# A helical minibinder against a Streptomyces carbohydrate-binding module

The starting design was an 87-residue helical minibinder, modelled against the putative carbohydrate-binding module of a glycosyl hydrolase family 98 protein from Streptomyces.

Target sequence: MLVEAGLERVSDGLHTEPELTRGRSYKLAVACAGKGKITLSIALKDPIRRTMECDGVPLRQRLTASAAKVRIDTEGMPGSTGMVAWRLDKADK

Starting design: GIKELKDFLEVLKEFLGYDEDVEEVLEKLKDFLEDLEKGALSEEEAKAIEANIVKNLFKAFQKNGFPTVSEEKVEELVSIIVKLFKQ

Co-folded model of the target and the binder:
């Protein structure tokens, strides 16, 4: 079930803080199309930081909410351009 | 760049959702990219078809829970897809 989704310029980045249920599992999919790389940061108790290419191949990350609000951010590495799409869903299990 | 057009279109379908309107606009985008590759479109025809795809894709984004998406961002996305497909 969809929680949140968006489409942003790589240069602006994804910056959101969805309201989640502590202890519940979620699935995040992020895709970047353009040039270069982005970094993905998820501010959990055990933080997640991933780097991905802007080649259209999605990054899929499962997460369990450690708090009622969780920051999710992307930042383009120097010289990166394009569009970032993302989708956060409740996980089935 | 985007290596596999078919794979990338499936990613867009996953993000937008599996409904009839999404399927239709993505099929139009696929056909458009193929026609561009063949050189089958005049500059005027290509511009008009791209504009229509942008409008329909924007509607698909809005319908499927992308409330902050603007038509301008969708236009940029389509432009990027066209550029990367030609590589």
């Amino acid at each position: 079930m969809l929680v949140e989704a968006g489409l942003e310029r790589v240069s602006d980045g994804l910056h959101t803080e969805p309201e989640l249920t502590r202890g519940r599992s979620y699935k995040l999919a992020v895709a970047c199309a353009g040039k270069g790389k982005i970094t993905l940061s998820i501010a959990l108790k055990d933080p997640i930081r991933r780097t991905m290419e802007c080649d259209g191949v999605p990054l899929r990350q499962r997460l369990t909410a450690s708090a009622a609000k969780v920051r999710i951010d992307t930042e383009g590495m120097p010289g990166s351009t394009g569009m970032v799409a993302w989708r956060l869903d409740k996980a089935d299990k | 760049g985007i290596k596999e057009l078919k794979d990338f279109l499936e990613v867009l379908k996953e993000f937008l959702g599996y409904d009839e309107d999404v399927e239709e606009v993505l099929e139009k985008l696929k056909d458009f990219l193929e026609d561009l590759e063949k050189g089958a479109l005049s500059e005027e025809e290509a511009k008009a078809i791209e504009a229509n795809i942008v409008k329909n894709l924007f509607k698909a984004f809005q319908k499927n829970g992308f409330p902050t998406v603007s038509e301008e961002k969708v236009e940029e996305l389509v432009s990027i897809i066209v550029k990367l497909f030609k590589q």

The binder laid its first and fourth helices across the target's β-strands and neighbouring loops. From helix 1, Phe8 and Val11 rested near the target's Gly56 and Pro58, Glu14 paired with Arg60, and Phe15 spread over the strands. Binder Phe61, Phe66, Val69 and Leu77 covered target residues 5 to 7, while Glu72, Lys73 and Glu76 formed salt bridges with the target's Glu8 and Arg9.

All structures and binding effects described here were computed, and only experiments could confirm them. Each step was made on the working design, the best found up to that point.

## The helices over the strands

The first step, Phe15 to Met, scored below the starting design. The ring had covered target Ala29, Val30, Ala31, Ala85, Trp86 and Arg87. Methionine kept the hydrogen bond to Arg87, which came from the binder's backbone, but no longer reached Val30 or Ala31. Binder Phe8 picked up Ala31 and Glu14 gained a hydrogen bond to Arg87, without making up the difference. A broad ring probably covered this alanine-rich surface better than a slender, flexible chain.

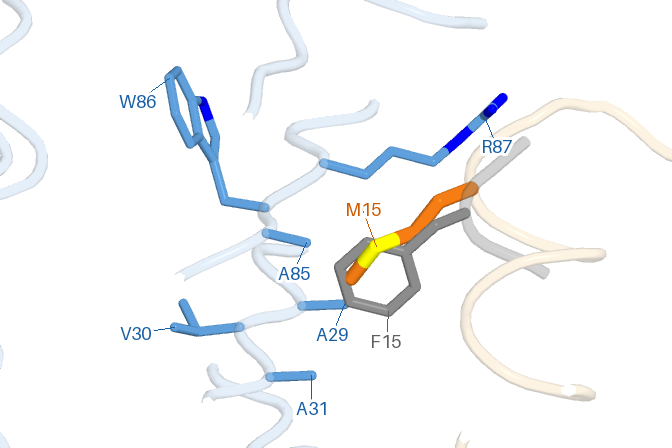
Phe15 to Met near target Ala29 to Ala31 and Ala85 to Arg87, with the old side chain gray, the new one orange and target residues blue. These views use one predicted model apiece and draw its polar contacts as dashes; a bond that most other predictions lack is treated as absent in the text.

Predicted binding was also weaker with Ile81 to Leu. This helix 4 position had made no steady target contact, and leucine only grazed the target's Ala33. Binder Phe8, Val69 and Leu84 gained contacts, while Phe15 lost target Ala31. The altered branching may have nudged the helices, though these mixed changes offered no clear explanation.

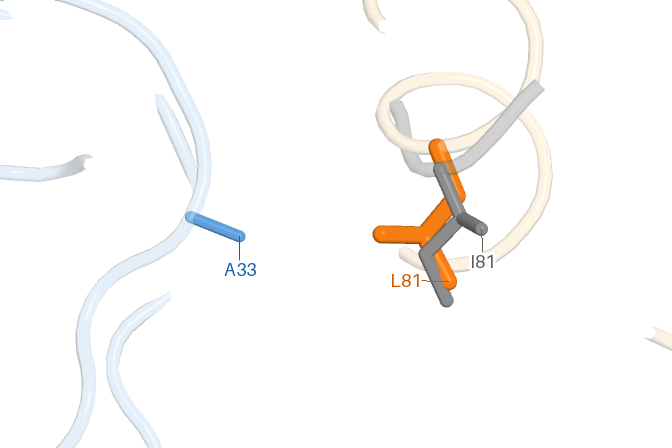
Ile81 to Leu beside target Ala33.

The next step combined Asn64 to Phe, Thr68 to Tyr, Ile80 to Pro and Leu84 to Met, and it scored far below the working design. No reliable binding arrangement emerged. Only Ile80 had been well engaged, against target Ala33, Gly82 and Met83. Proline lacks the backbone NH needed within a helix, making it a natural suspect, but its effect could not be separated from the others.

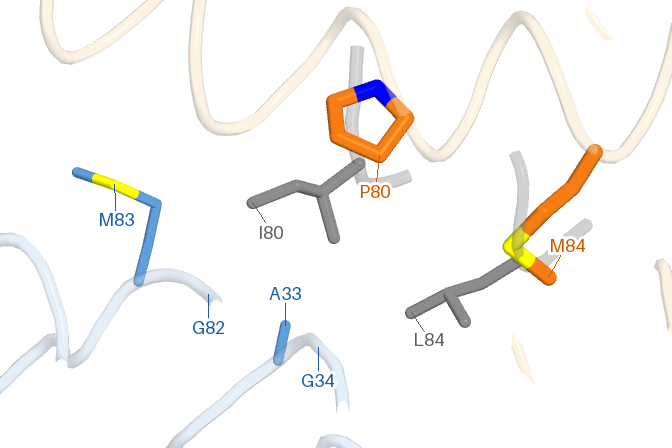
Ile80 to Pro and Leu84 to Met, laid onto the earlier design's pose, with target Ala33, Gly34, Gly82 and Met83.

## Around the target's N-terminal strand

Asn64 to Lys, in helix 3, weakened predicted binding. Both side chains merely brushed the target's Leu2, so the added charge found no partner. Nearby binder Phe61 lost its contact with target Leu7, which may have contributed.

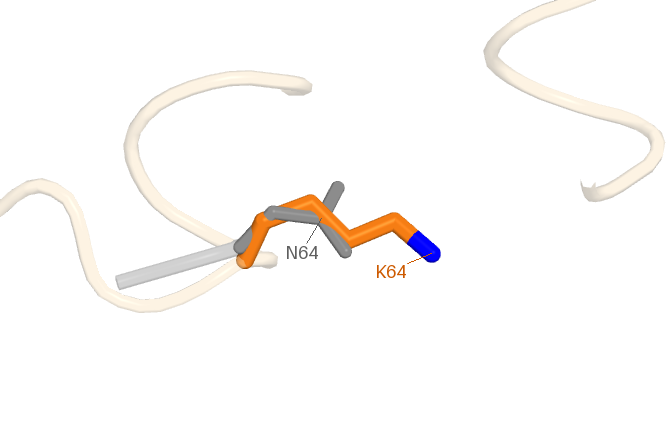
Asn64 to Lys, with no target residue close enough to be drawn.

With Val74 to Phe, the design scored far lower and could no longer be placed on the target with confidence. Valine had made only a glancing contact with target Leu7. A large ring at this helix 4 position may have crowded either the interface or the binder's own core.

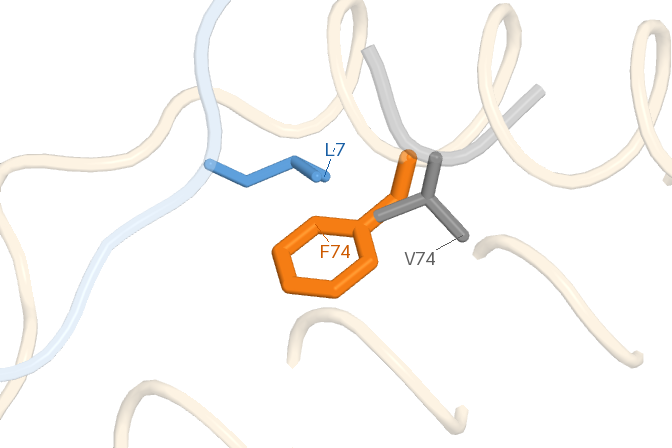
Val74 to Phe near target Leu7.

## Helix 1 and the Pro58 loop

Ile2 to Gly, Val11 to Thr, Glu14 to Leu and Leu84 to Val together left predicted binding about the same, and none was kept. Thr11 stayed against target Pro58 and added a hydrogen bond to the backbone of Gly56. Leu14 gave up the salt bridge to target Arg60 and settled on Pro58 too, while binder Phe8 reached target Asp55. Neither Gly2 nor Val84 made steady contact. The gains and losses may simply have cancelled.

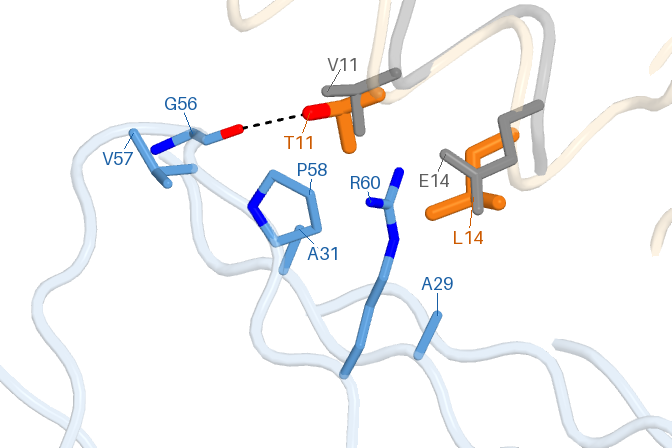
Val11 to Thr and Glu14 to Leu, with target Ala29, Ala31, Gly56, Val57, Pro58 and Arg60.

## The surface from Ala5 to Arg9

Predicted binding was much weaker after Leu77 to Phe. The ring met the same target residues as leucine, Leu7 and Met83, but the binder shifted. Its Lys73 came away from both, and Glu72 lost the salt bridge to target Arg9. New contacts from binder Phe8, Glu14 and Leu84 did not compensate. Phenylalanine was suitably hydrophobic but apparently too bulky to let its neighbours sit properly.

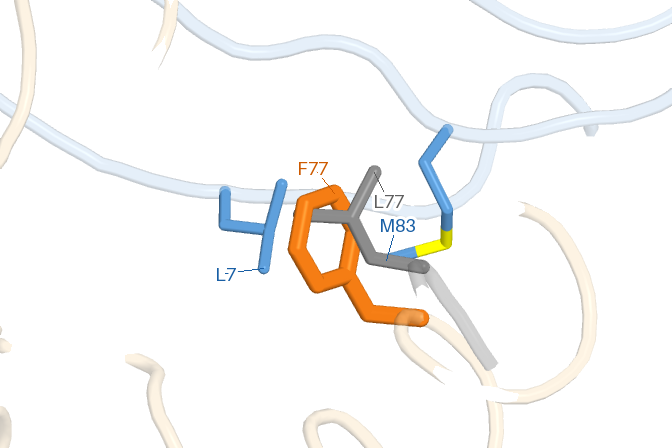
Leu77 to Phe against target Leu7 and Met83.

Phe66 to Asp likewise scored far below the working design. From the loop before helix 4, the ring had lain over target Ala5 and Gly6, where small residues leave room for a flat side chain. Aspartate kept only Gly6 and brought a negative charge close to the target's Glu8. Lost coverage and repulsion probably both counted.

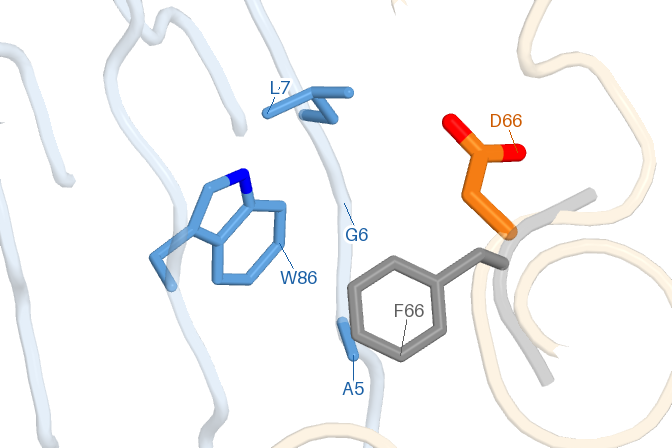
Phe66 to Asp, with target Ala5, Gly6, Leu7 and Trp86.

A step joining Ile2 to Leu, Asn64 to Tyr, Phe66 to Leu and Leu84 to Ile also scored far lower, and gave no dependable model of the complex. Of these positions, only 66 had made substantial target contact. Losing its ring was a plausible cause, consistent with the aspartate result, but the other replacements could equally have contributed.

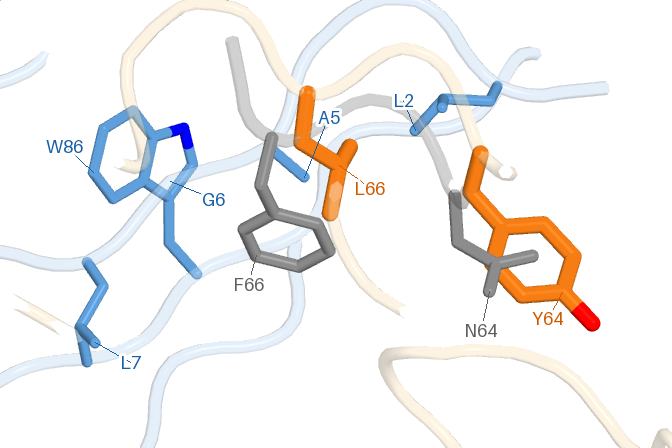
Phe66 to Leu and Asn64 to Tyr, with target Leu2, Ala5, Gly6, Leu7 and Trp86.

## The binder's termini and the central patches

Leu84 to Asp scored above the working design and took its place. Near the end of helix 4, leucine had just skimmed target Ala33 and Gly34, and aspartate made no steady contact at all. The new interactions came from the binder's N-terminus: Gly1 and Lys3 formed backbone hydrogen bonds with the backbones of target Gly34 and Asp55, respectively, and Ile2 settled on Ala33. A side chain that preferred solvent may have cleared the way for this segment.

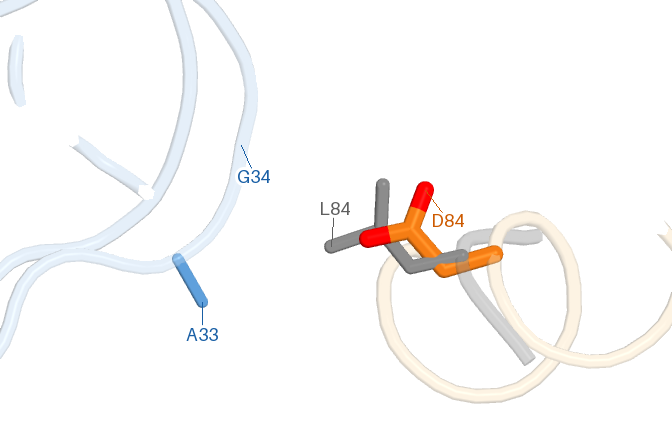
Leu84 to Asp near target Ala33 and Gly34.

On that background, Lys3 to Glu, Phe15 to Trp, Asn64 to His and Leu77 to Glu made predicted binding far weaker, leaving the binder's placement uncertain. Lys3 had lain against target Asp55 and Val57, so reversing its charge risked repulsion. Glu77 put an acid where leucine had met target Leu7 and Met83, and Trp15 enlarged an already well-engaged ring. No single replacement could be blamed.

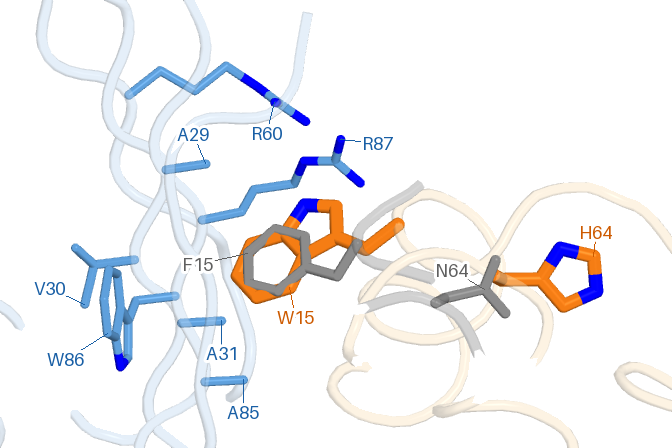
Phe15 to Trp and Asn64 to His, with target Ala29 to Ala31, Arg60 and Ala85 to Arg87.

Phe15 to Glu alone scored far below the working design, again without a trustworthy binding arrangement. Although target Arg87 was nearby, the ring's other partners were nonpolar, and burying a carboxylate among them would be costly. Together with the methionine result, this suggested that the site needed both hydrophobicity and breadth.

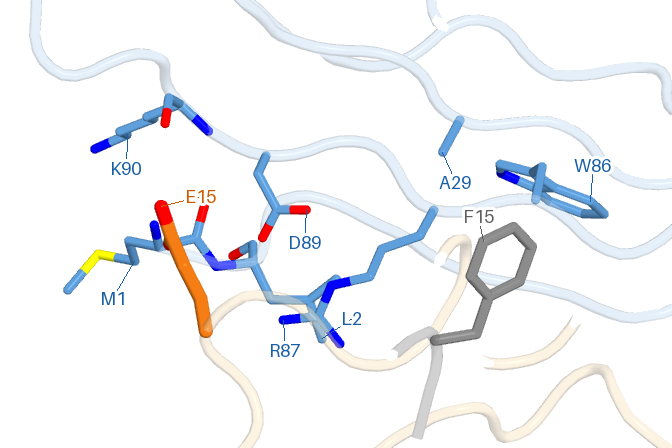
Phe15 to Glu, laid onto the earlier design's pose, with target Met1, Leu2, Ala29, Trp86, Arg87, Asp89 and Lys90.

Glu4 to Asn made no appreciable difference to predicted binding and was set aside. Neither residue held a steady contact with the target, so the charge at this N-terminal position seemed to matter little.

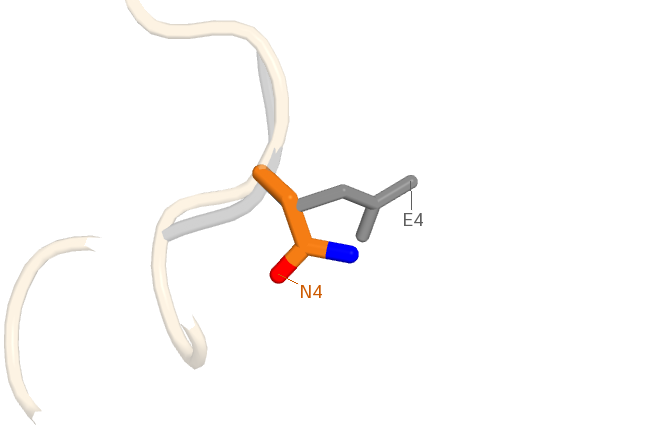
Glu4 to Asn, with no target residue near enough to be drawn.

Gly1 to Ser, Glu4 to Asn, Glu72 to Asp and Ile80 to Thr together strengthened predicted binding, and all were carried forward. Ser1 kept the backbone hydrogen bond to target Gly34 and added one to Cys54. The shorter Asp72 still paired with target Arg9, and binder Val69 gained contact with target Gly6. Thr80 retained Ala33 but released Gly82 and Met83 on the target. Asn4, neutral when tried alone, remained out of contact. Firmer N-terminal anchoring was a possible explanation, but the gain belonged to the set.

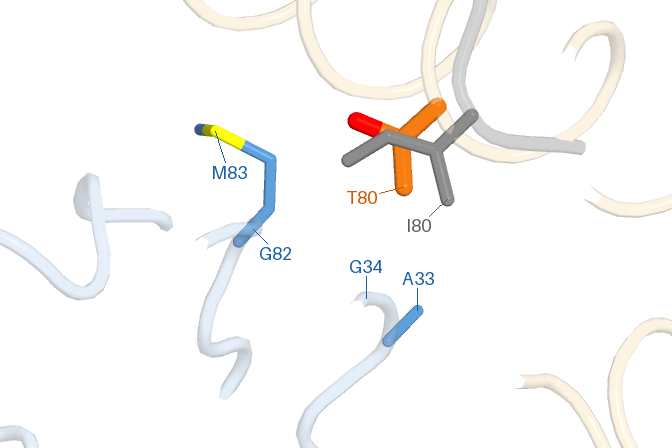
Ile80 to Thr, with target Ala33, Gly34, Gly82 and Met83.

Asp7 to Asn, in helix 1, scored far below the new working design. Aspartate had made no steady target contact, whereas asparagine touched target Val57, and binder Asn4 and Phe8 also gained contacts. However, Ser1 and Lys3 lost their backbone bonds to target Gly34 and Asp55, and Ile2 left Ala33. The aspartate may have helped hold the N-terminus in shape from within the binder.

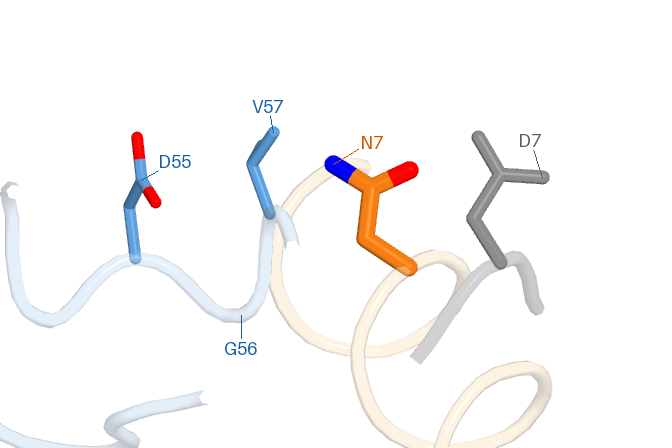
Asp7 to Asn beside target Asp55, Gly56 and Val57.

## The loop before helix 4

Predicted binding was stronger with Val69 to Ala, which was kept. Valine had touched target Gly6 and Leu7, and alanine retained only Leu7. The neighbouring binder Thr68, however, now formed hydrogen bonds to target Glu8 and the backbone of Leu7. The smaller side chain probably let the loop settle closer to the strand.

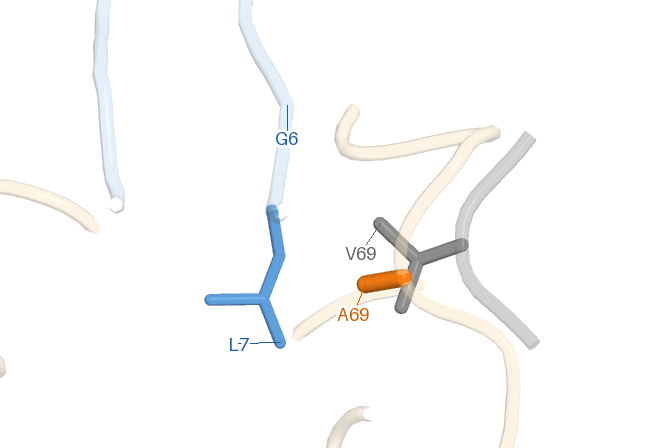
Val69 to Ala against target Gly6 and Leu7.

## What this target wants

That design was the best overall, scoring far above the start with a confidently predicted interface. It carried Gly1 to Ser, Glu4 to Asn, Val69 to Ala, Glu72 to Asp, Ile80 to Thr and Leu84 to Asp.

Final design: SIKNLKDFLEVLKEFLGYDEDVEEVLEKLKDFLEDLEKGALSEEEAKAIEANIVKNLFKAFQKNGFPTASEDKVEELVSTIVKDFKQ

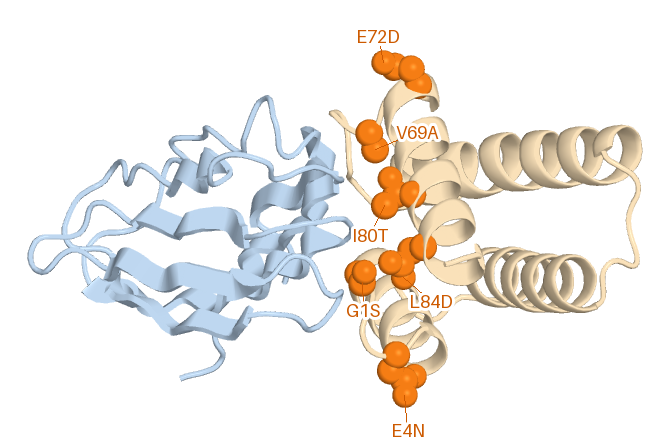
The final complex, with the target pale blue, the binder pale orange and side chains that differ from the start as orange spheres.

The predictions favored flat rings over the target's small residues: binder Phe15 across the strands bearing Ala29, Ala31 and Ala85, and Phe66 over Ala5 and Gly6. Against target Leu7 they favored modest nonpolar side chains, with leucine at binder position 77, valine nearby at 74, and alanine at 69 beside the hydrogen-bonding Thr68.

Around these patches, the best model retained binder Phe8 and Val11 along the target's Gly56 to Pro58 loop. It also matched charges, with binder Asp72 and Glu76 facing target Arg9, Lys73 facing Glu8, and Glu14 facing Arg60, though none of these pairs was shown to be essential. The binder's N-terminus was best modelled bonded to the backbone of target Gly34, Cys54 and Asp55, an arrangement apparently supported by aspartates at binder positions 7 and 84.

The predictions argued against acids in place of Phe15 or Phe66, bulky rings at binder positions 74 and 77, and replacements that dislodged the N-terminus, even when they added contacts of their own.